The nanobody covered a helical surface of an Hpt domain-containing protein from Vibrio, where a largely hydrophobic patch was bordered by acidic and small polar side chains. All structures and binding outcomes described here were computed, and none was measured.

Target sequence: MSSQSLPILDHTVLERIIEDTGREVLPLLFESYRAESSDWMNTINQAIVDKDTEQLEFGVHSLASTSLSLGVLALGHTARKIEHLCLAGKLDEAVTHHQHLVGLLHSSHQALEQFSNELGSDT

Starting nanobody: QVQLQESGGGLVQAGGSLRLSCAASEHIPDTYAMGWFRQAPGKEREFVAAIYLRINFTYYADSVKGRFTISRDNAKRTQYLQMSSLKPEDTAVYYCAAKGGLGLLSTEDEYAYWGQGTQVTVSS

Folding the sequences together gives this model.
């Protein structure tokens, strides 16, 4: 039952942002998110190399928060799972999710780009 | 923990101008948004203006668009709300606020940090 994958994007979050400030802001937000999420992933990668559970926790917490605020759902949920494992002192188990997290970052950036392209084609 | 402090409120005649300042006690990451809200007596607090810091994107409530301008001085950790062509209905306590993340600009529940407010009174 709960083994189903979460969608990459929660479109309802993105639609609320459009209702809030219009769609013109979204390409700018996506560009900013791409830079920020990549920086957090670099922090996460280094924390894993260093076996630094506190830095890993901070990195995935930050990635989850910024991802969920834009409706980047699967990535944000996976980062939250790693955060909870870090808080439980389970670094080895947390690290087993790293490759999935990296893959989700790439898929999420592609999905946001596609969403942005579809907004532009509506003119 | 970030603390925000407004200043620059006061009494002004209709048609006049006023500049509010919002100083932060420490550096606000550029991944944050900063906002201005106001509350008139007997009314709910309402959105006035906001800015996403990193992208320098500003957004204004319809009631103030063209009259109010948000700006900031990164070096001074200070945001400004320039108010022009003031009307008696602009009379309110004005609050500055900050939020992390990229979510909604005009929704006050998204803002985690708030100033104590500064009174603006516009006489007719």
């Amino acid at each position: 039952m709960s083994s189903q994958s979460l969608p990459i994007l929660d479109h309802t979050v993105l639609e609320r942002i459009i209702e809030d400030t219009g769609r013109e802001v979204l390409p700018l937000l996506f560009e900013s998110y791409r830079a920020e999420s990549s920086d957090w992933m670099n922090t996460i990668n280094q924390a894993i190399v260093d076996k630094d559970t506190e830095q890993l926790e901070f990195g995935v917490h930050s990635l989850a928060s910024t991802s969920l605020s834009l409706g980047v759902l699967a990535l944000g949920h996976t980062a939250r799972k790693i955060e909870h494992l870090c808080l439980a002192g389970k670094l080895d188990e947390a690290v087993t999710h790293h490759q999935h997290l990296v893959g989700l970052l790439h898929s999420s950036h592609q999905a946001l780009e596609q969403f942005s392209n579809e907004l532009g084609s509506d003119t | 923990q970030v603390q925000l402090q407004e200043s620059g409120g006061g009494l002004v005649q209709a048609g006049g101008s006023l500049r509010l300042s919002c100083a932060a006690s420490e550096h606000i990451p550029d991944t944050y948004a900063m906002g201005w809200f106001r509350q008139a007596p007997g009314k709910e607090r309402e959105f006035v203006a906001a800015i996403y810091l990193r992208i320098n994107f500003t957004y204004y409530a319809d009631s103030v668009k063209g009259r109010f301008t948000i700006s900031r001085d990164n070096a001074k950790r200070t945001q400004y709300l320039q108010m022009s062509s003031l009307k008696p209905e602009d009379t309110a306590v004005y609050y500055c606020a900050a939020k992390g993340g990229l979510g909604l600009l005009s929704t006050e529940d998204e803002y985690a940090y708030w100033g104590q407010g500064t009174q603006v009174t516009v006489s007719s």

Residues are numbered sequentially along each chain, without an antibody numbering scheme. At the outset, the binder's CDR2 residues Tyr52, Ile55 and Phe57 covered target Val25, Leu28 and Leu29, while Tyr59 reached target Asp20 and Thr21. In CDR3, Leu102 lay against target Leu29, Tyr33 and Leu70, Leu104 lay against Arg16, Ile17 and Asp20, and Leu105 and Ser106 hydrogen-bonded to Asp20. CDR1 contributed Thr31, beside target Glu36. Each candidate carried substitutions in the binder and was compared with the template, the best design up to that point.

Changing glycine 103 to serine and leucine 104 to proline made the nanobody much less likely to bind, by the model. Gly103 had only grazed target Ile17 and Ser69, whereas Leu104 had made substantial contact. The candidate could not be placed reliably, perhaps because both substitutions restricted the CDR3 backbone.

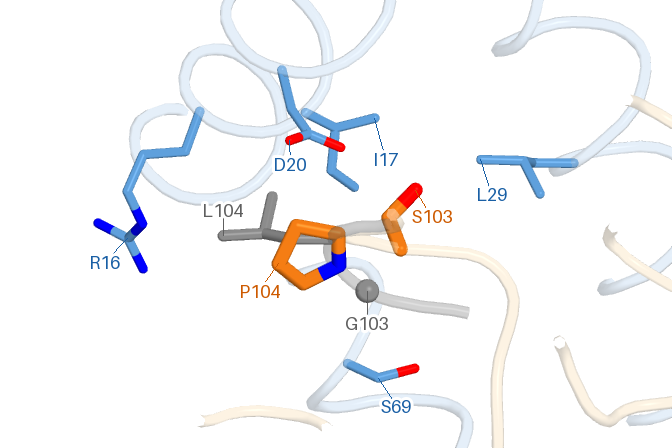
Glycine 103 to serine and leucine 104 to proline, overlaid on the template's pose near target Arg16, Ile17, Asp20 and Ser69, with old side chains gray, new ones orange and target residues blue. In every panel, a dashed line is a polar contact in that particular model; the text follows the consensus of the predictions, so the two can differ.

With threonine 107 to valine and glutamate 110 to arginine, the predicted likelihood of binding fell sharply, and no dependable pose emerged. Thr107 had just brushed target Asp20 and Glu110 had no consistent partner, so the contacts did not explain the loss.

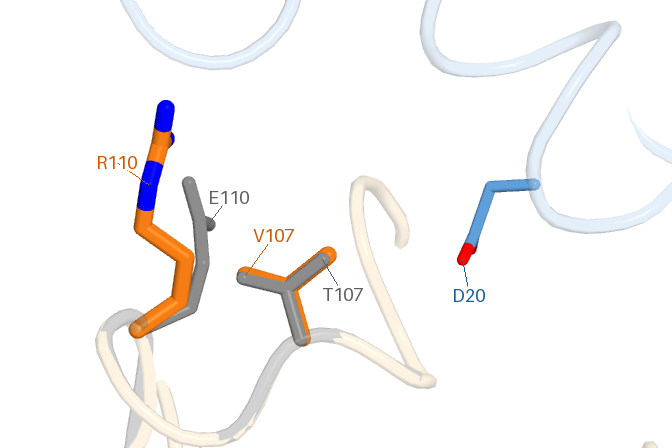
Threonine 107 to valine and glutamate 110 to arginine, overlaid on the template's pose near target Asp20.

Threonine 107 to proline, again with glutamate 110 to arginine, was also far less likely to bind in the model and had no settled position. The shared charge reversal may have disturbed CDR3 itself, although it was never tested alone.

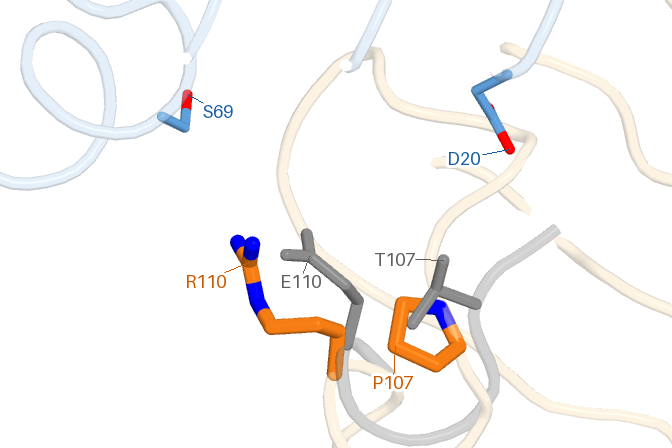
Threonine 107 to proline and glutamate 110 to arginine, overlaid on the template's pose near target Asp20 and Ser69.

The candidate with tyrosine 52 to leucine and serine 106 to lysine was more likely to bind, by the model, and became the template. Leu52 kept target Leu29 but gave up Val25. Lys106 lost serine's side-chain hydrogen bond to target Asp20, retained the backbone bond, and rested against Asp20 and Thr21, where a positive charge plausibly suited the acidic surroundings. Elsewhere, binder Arg54 gained contact with target Glu36 and a salt bridge to Asp39, Ile55 moved from Leu29 to Ser32, and Tyr59 lost its bond to the Asp20 backbone. Neither substitution could be credited separately.

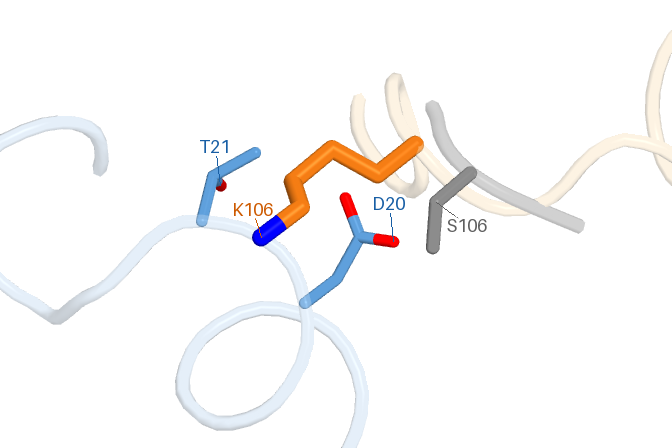
Serine 106 to lysine, with target Asp20 and Thr21.

Arginine 54 to asparagine, together with lysine 106 to leucine, left binding much less likely in the model, with no trustworthy pose. The pair removed positive charges from beside target Asp39 and Asp20, which may have weakened the attraction to this acidic surface.

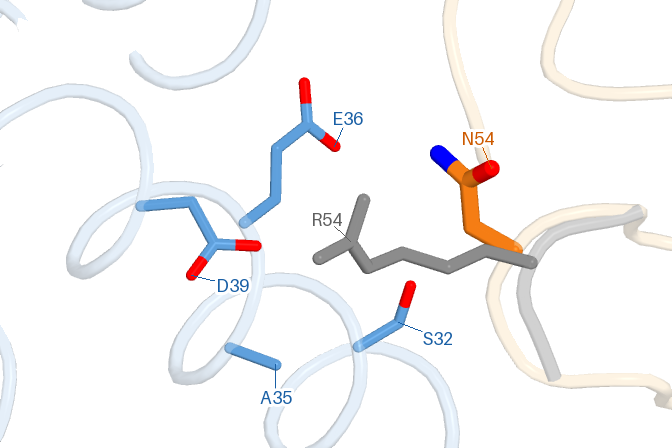
Arginine 54 to asparagine, overlaid on the template's pose near target Ala35, Glu36 and Asp39.

The model judged arginine 54 to aspartate with tyrosine 59 to threonine far less likely to bind. Asp54 gave up the salt bridge and placed a negative charge near target Glu36, a probable source of repulsion. The shorter Thr59 scarcely reached Thr21, whereas tyrosine had covered both Thr21 and Val25. Binder Phe57 gained target Glu24, but Thr31 lost Glu36 and Lys106 lost Thr21.

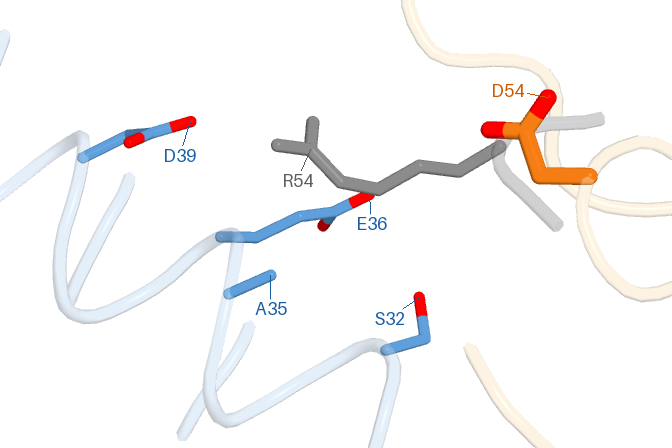
Arginine 54 to aspartate, with target Ser32, Ala35, Glu36 and Asp39.

Leucine 104 to tyrosine and leucine 105 to glutamate greatly lowered the modelled chance of binding, and the placement became uncertain. Leu105 had hydrogen-bonded through its backbone to target Asp20, so glutamate probably brought like charges together. Tyrosine may also have been too bulky for the site of Leu104 against target Arg16 and Ile17.

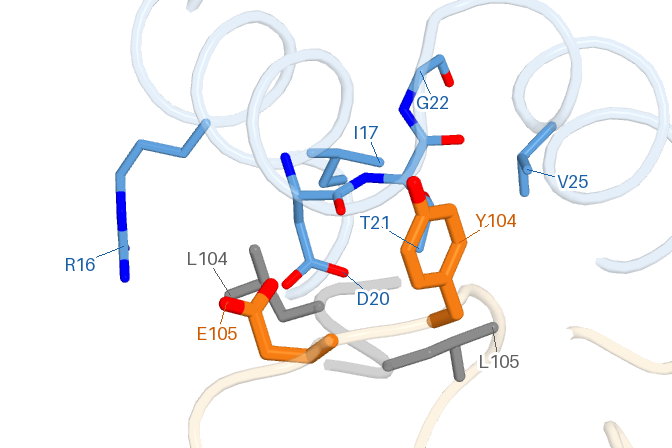
Leucine 104 to tyrosine and leucine 105 to glutamate, overlaid on the template's pose near target Arg16, Ile17, Asp20 and Thr21.

Leucine 52 to tyrosine and leucine 102 to tyrosine produced a candidate more likely to bind, by the model, which replaced the template. The restored Tyr52 again covered target Val25 and Leu29. Tyr102 kept leucine's contacts with target Tyr33 and Leu70 and its backbone bond to Ser69, and added packing against Leu29, Thr66 and Ser69. It also hydrogen-bonded to Ser32, Glu36 and the Tyr33 backbone. A ring tipped with a hydroxyl appeared well suited to this hydrophobic site with polar edges, although the two substitutions were not separated. Binder Gly103 gained a backbone bond to Ser69, and Ile55 returned from Ser32 to Leu29. Arg54 lost Glu36 and its salt bridge to Asp39, suggesting that the bridge was dispensable.

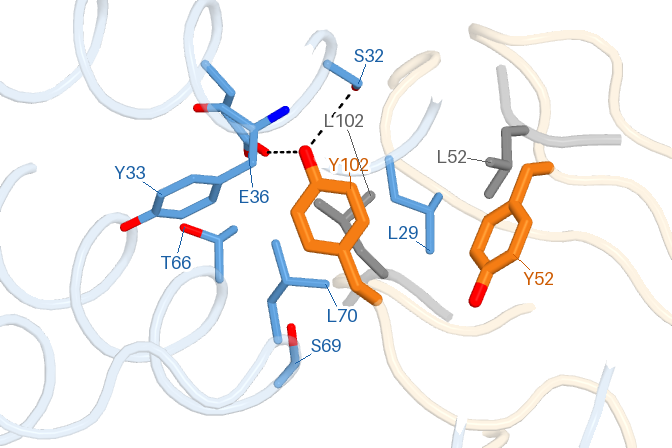
Leucine 52 to tyrosine and leucine 102 to tyrosine, with target Leu29, Ser32, Tyr33, Glu36, Thr66, Ser69 and Leu70.

After threonine 31 to arginine and phenylalanine 57 to leucine, binding was predicted to be less likely. Despite its opposite charge, Arg31 made only marginal contact with target Glu36, against which threonine had rested. Leu57 still met target Val25, now joined by binder Tyr59, but Ile55 lost Leu29. Looser packing at either site could have been responsible.

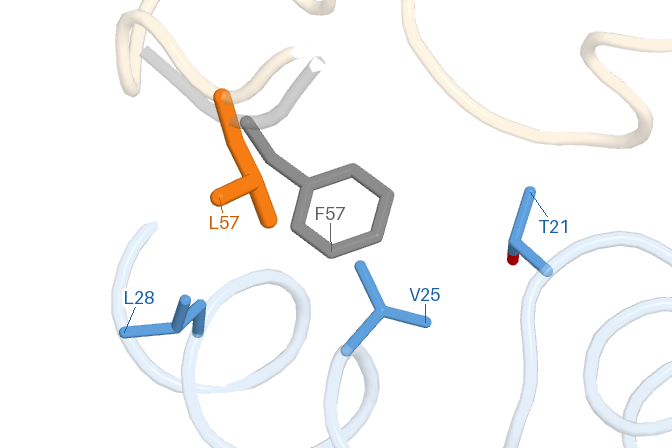
Phenylalanine 57 to leucine, with target Thr21, Val25 and Leu28.

Tyrosine 102 to asparagine with leucine 104 to aspartate was much less likely to bind, according to the model, which found no convincing pose. Two large side chains that had covered hydrophobic surface became small and polar, and Asp104 would presumably have been repelled by target Asp20.

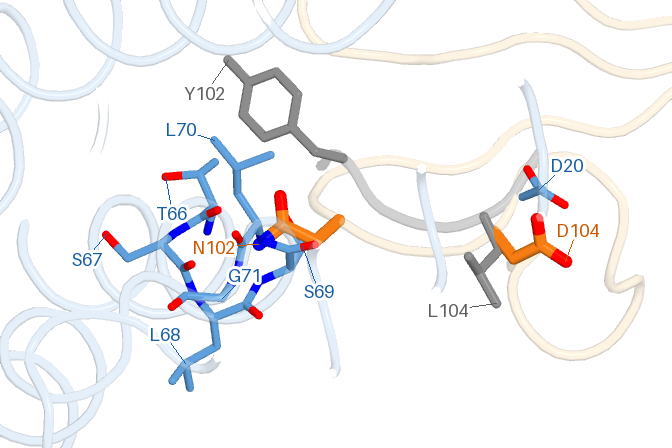
Tyrosine 102 to asparagine and leucine 104 to aspartate, overlaid on the template's pose near target Asp20, Thr66, Ser69 and Leu70.

Glycine 101 to leucine and leucine 104 to phenylalanine reduced the predicted likelihood of binding. Leu101 reached target Leu29, where glycine had only skimmed Ser69. Phe104 kept target Arg16 and Ile17 but exchanged Asp20 for Val13, and binder Thr107 gained a hydrogen bond to Arg16. However, Tyr102 lost its backbone bond to Ser69 and Thr31 lost Glu36, suggesting that the added bulk unseated the loop.

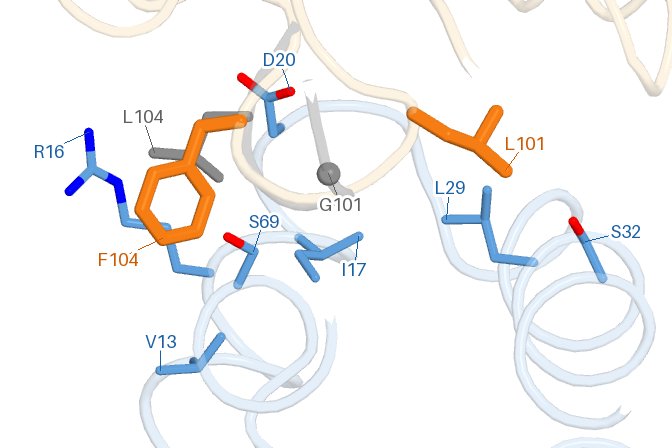
Glycine 101 to leucine and leucine 104 to phenylalanine, with target Val13, Arg16, Ile17, Asp20, Leu29 and Ser69.

The model gave tyrosine 102 to glycine with lysine 106 to aspartate a far lower chance of binding and no reliable placement. Glycine removed the ring and its hydrogen-bonding hydroxyl, while aspartate put a negative charge where Lys106 had lain against target Asp20. Either could have been damaging.

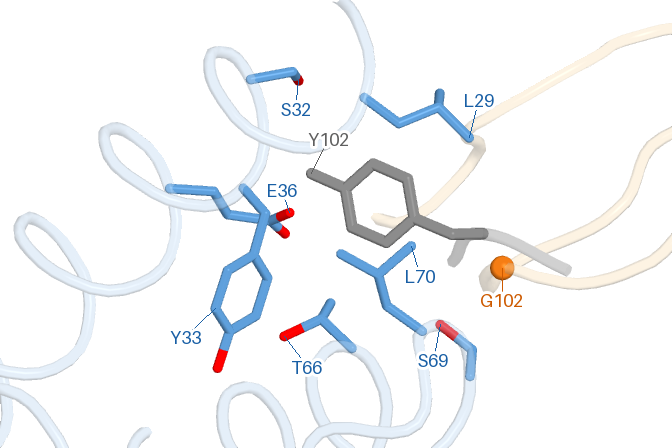
Tyrosine 102 to glycine, overlaid on the template's pose near target Leu29, Ser32, Tyr33, Glu36 and Leu70.

Tyrosine 52 to leucine with tyrosine 102 to glycine was likewise much less likely to bind in the model, and its pose was unresolved. Both tyrosines had touched target Leu29. Since an earlier template had tolerated Leu52, the missing side chain at position 102 was the more probable cause.

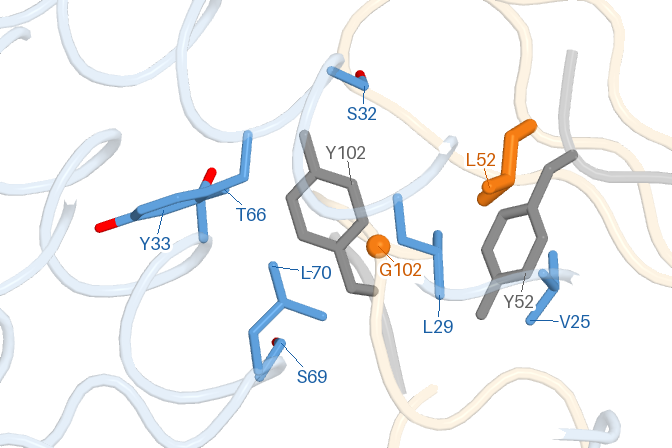
Tyrosine 52 to leucine and tyrosine 102 to glycine, with target Val25, Leu29, Tyr33 and Leu70.

Combining threonine 31 to arginine with lysine 106 to histidine made binding less likely, by the model. His106 reproduced lysine's packing and hydrogen bonds at target Asp20, while Arg31 again hardly reached Glu36. The contacts pointed to position 31, though histidine's weaker positive charge may also have mattered.

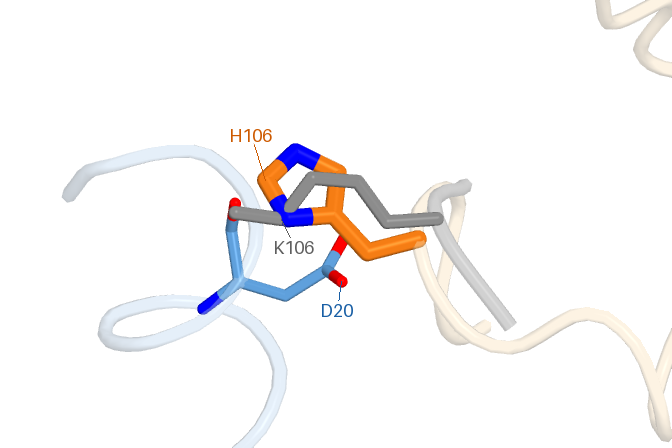
Lysine 106 to histidine, with target Asp20.

Arginine 54 to tyrosine and glycine 103 to histidine caused a large drop in the predicted likelihood of binding. Tyr54 lost arginine's hydrogen bond to the target Ser32 backbone, and His103 met Ile17 instead of bonding to Ser69. The pose shifted, separating binder Tyr102 from Ser32 and Tyr33, and Thr31 from Glu36. There may have been too little room for a ring at position 103.

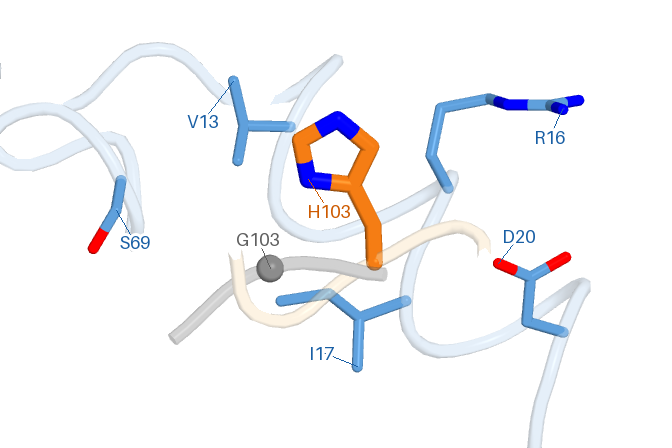
Glycine 103 to histidine, with target Arg16, Ile17, Asp20 and Ser69.

With tyrosine 52 to tryptophan and tyrosine 102 to histidine, the nanobody was far less likely to bind in the model. Trp52 extended its coverage to target Thr21, and Arg54 regained Glu36. His102, however, only grazed Leu29 and Ser69, and Gly103 lost its bond to Ser69. The smaller, more polar ring apparently could not fill the site.

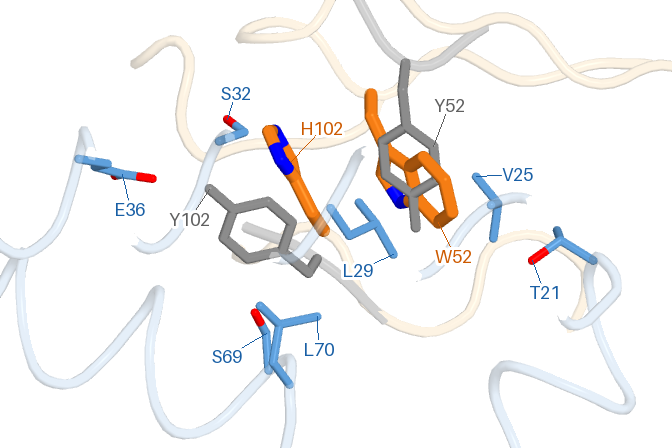
Tyrosine 52 to tryptophan and tyrosine 102 to histidine, with target Thr21, Val25, Leu29 and Ser69.

Threonine 31 to serine with glycine 103 to asparagine was less likely to bind, by the model. Lacking threonine's methyl group, Ser31 retained little contact with target Glu36. Asn103 leaned on target Ser69 without glycine's backbone bond, and binder Tyr102 traded packing against Ser69 for packing against Glu36 and a bond to the Ser32 backbone. This again suggested that a side chain at position 103 disturbed the loop.

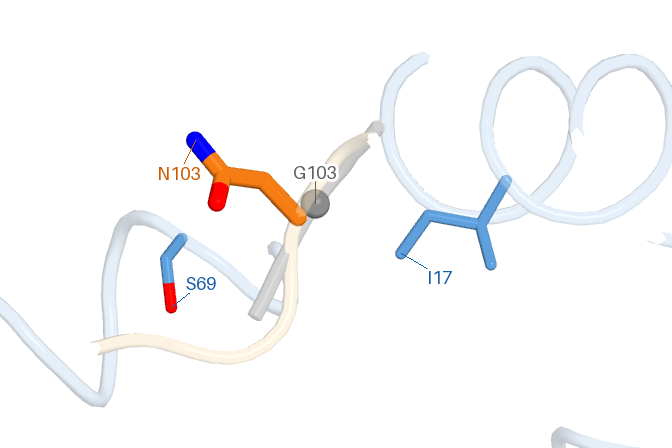
Glycine 103 to asparagine, with target Ile17 and Ser69.

The best design overall was therefore the template carrying leucine 102 to tyrosine and serine 106 to lysine, with Tyr52 restored. By the model, it was much more likely to bind than the starting nanobody, and its interface was predicted with confidence.

Final nanobody: QVQLQESGGGLVQAGGSLRLSCAASEHIPDTYAMGWFRQAPGKEREFVAAIYLRINFTYYADSVKGRFTISRDNAKRTQYLQMSSLKPEDTAVYYCAAKGGYGLLKTEDEYAYWGQGTQVTVSS

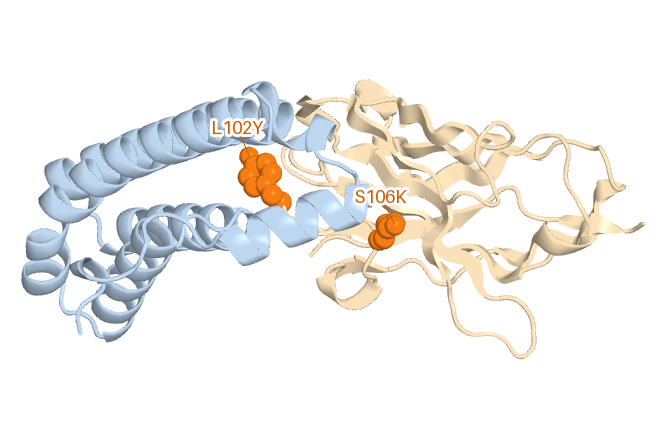
The whole final complex, with the target pale blue, the binder pale orange and the side chains that differ from the start as orange spheres.

Although substitutions were always tested in pairs, the predictions favored a consistent arrangement. CDR3 carried much of the interface, with tyrosine at binder position 102 lying against target Leu29, Tyr33 and Leu70 and hydrogen-bonding to Ser32 and Glu36. Glycine at 103 allowed a backbone bond to target Ser69, and leucine at 104 fitted against Arg16 and Ile17. The backbones of Leu105 and Lys106 engaged target Asp20, with lysine supplying a complementary charge. In CDR2, the favored design kept hydrophobic or aromatic side chains at 52, 55, 57 and 59 over target Thr21, Val25, Leu28 and Leu29, and arginine at 54 beside Ser32, while CDR1 kept Thr31 against Glu36. The predictions disfavored candidates that put acidic residues near target Asp20 or Glu36, placed glycine, asparagine or histidine at 102, added side chains at 101 or 103, or replaced Leu104, Thr31, Arg54 or Thr107 together with Glu110.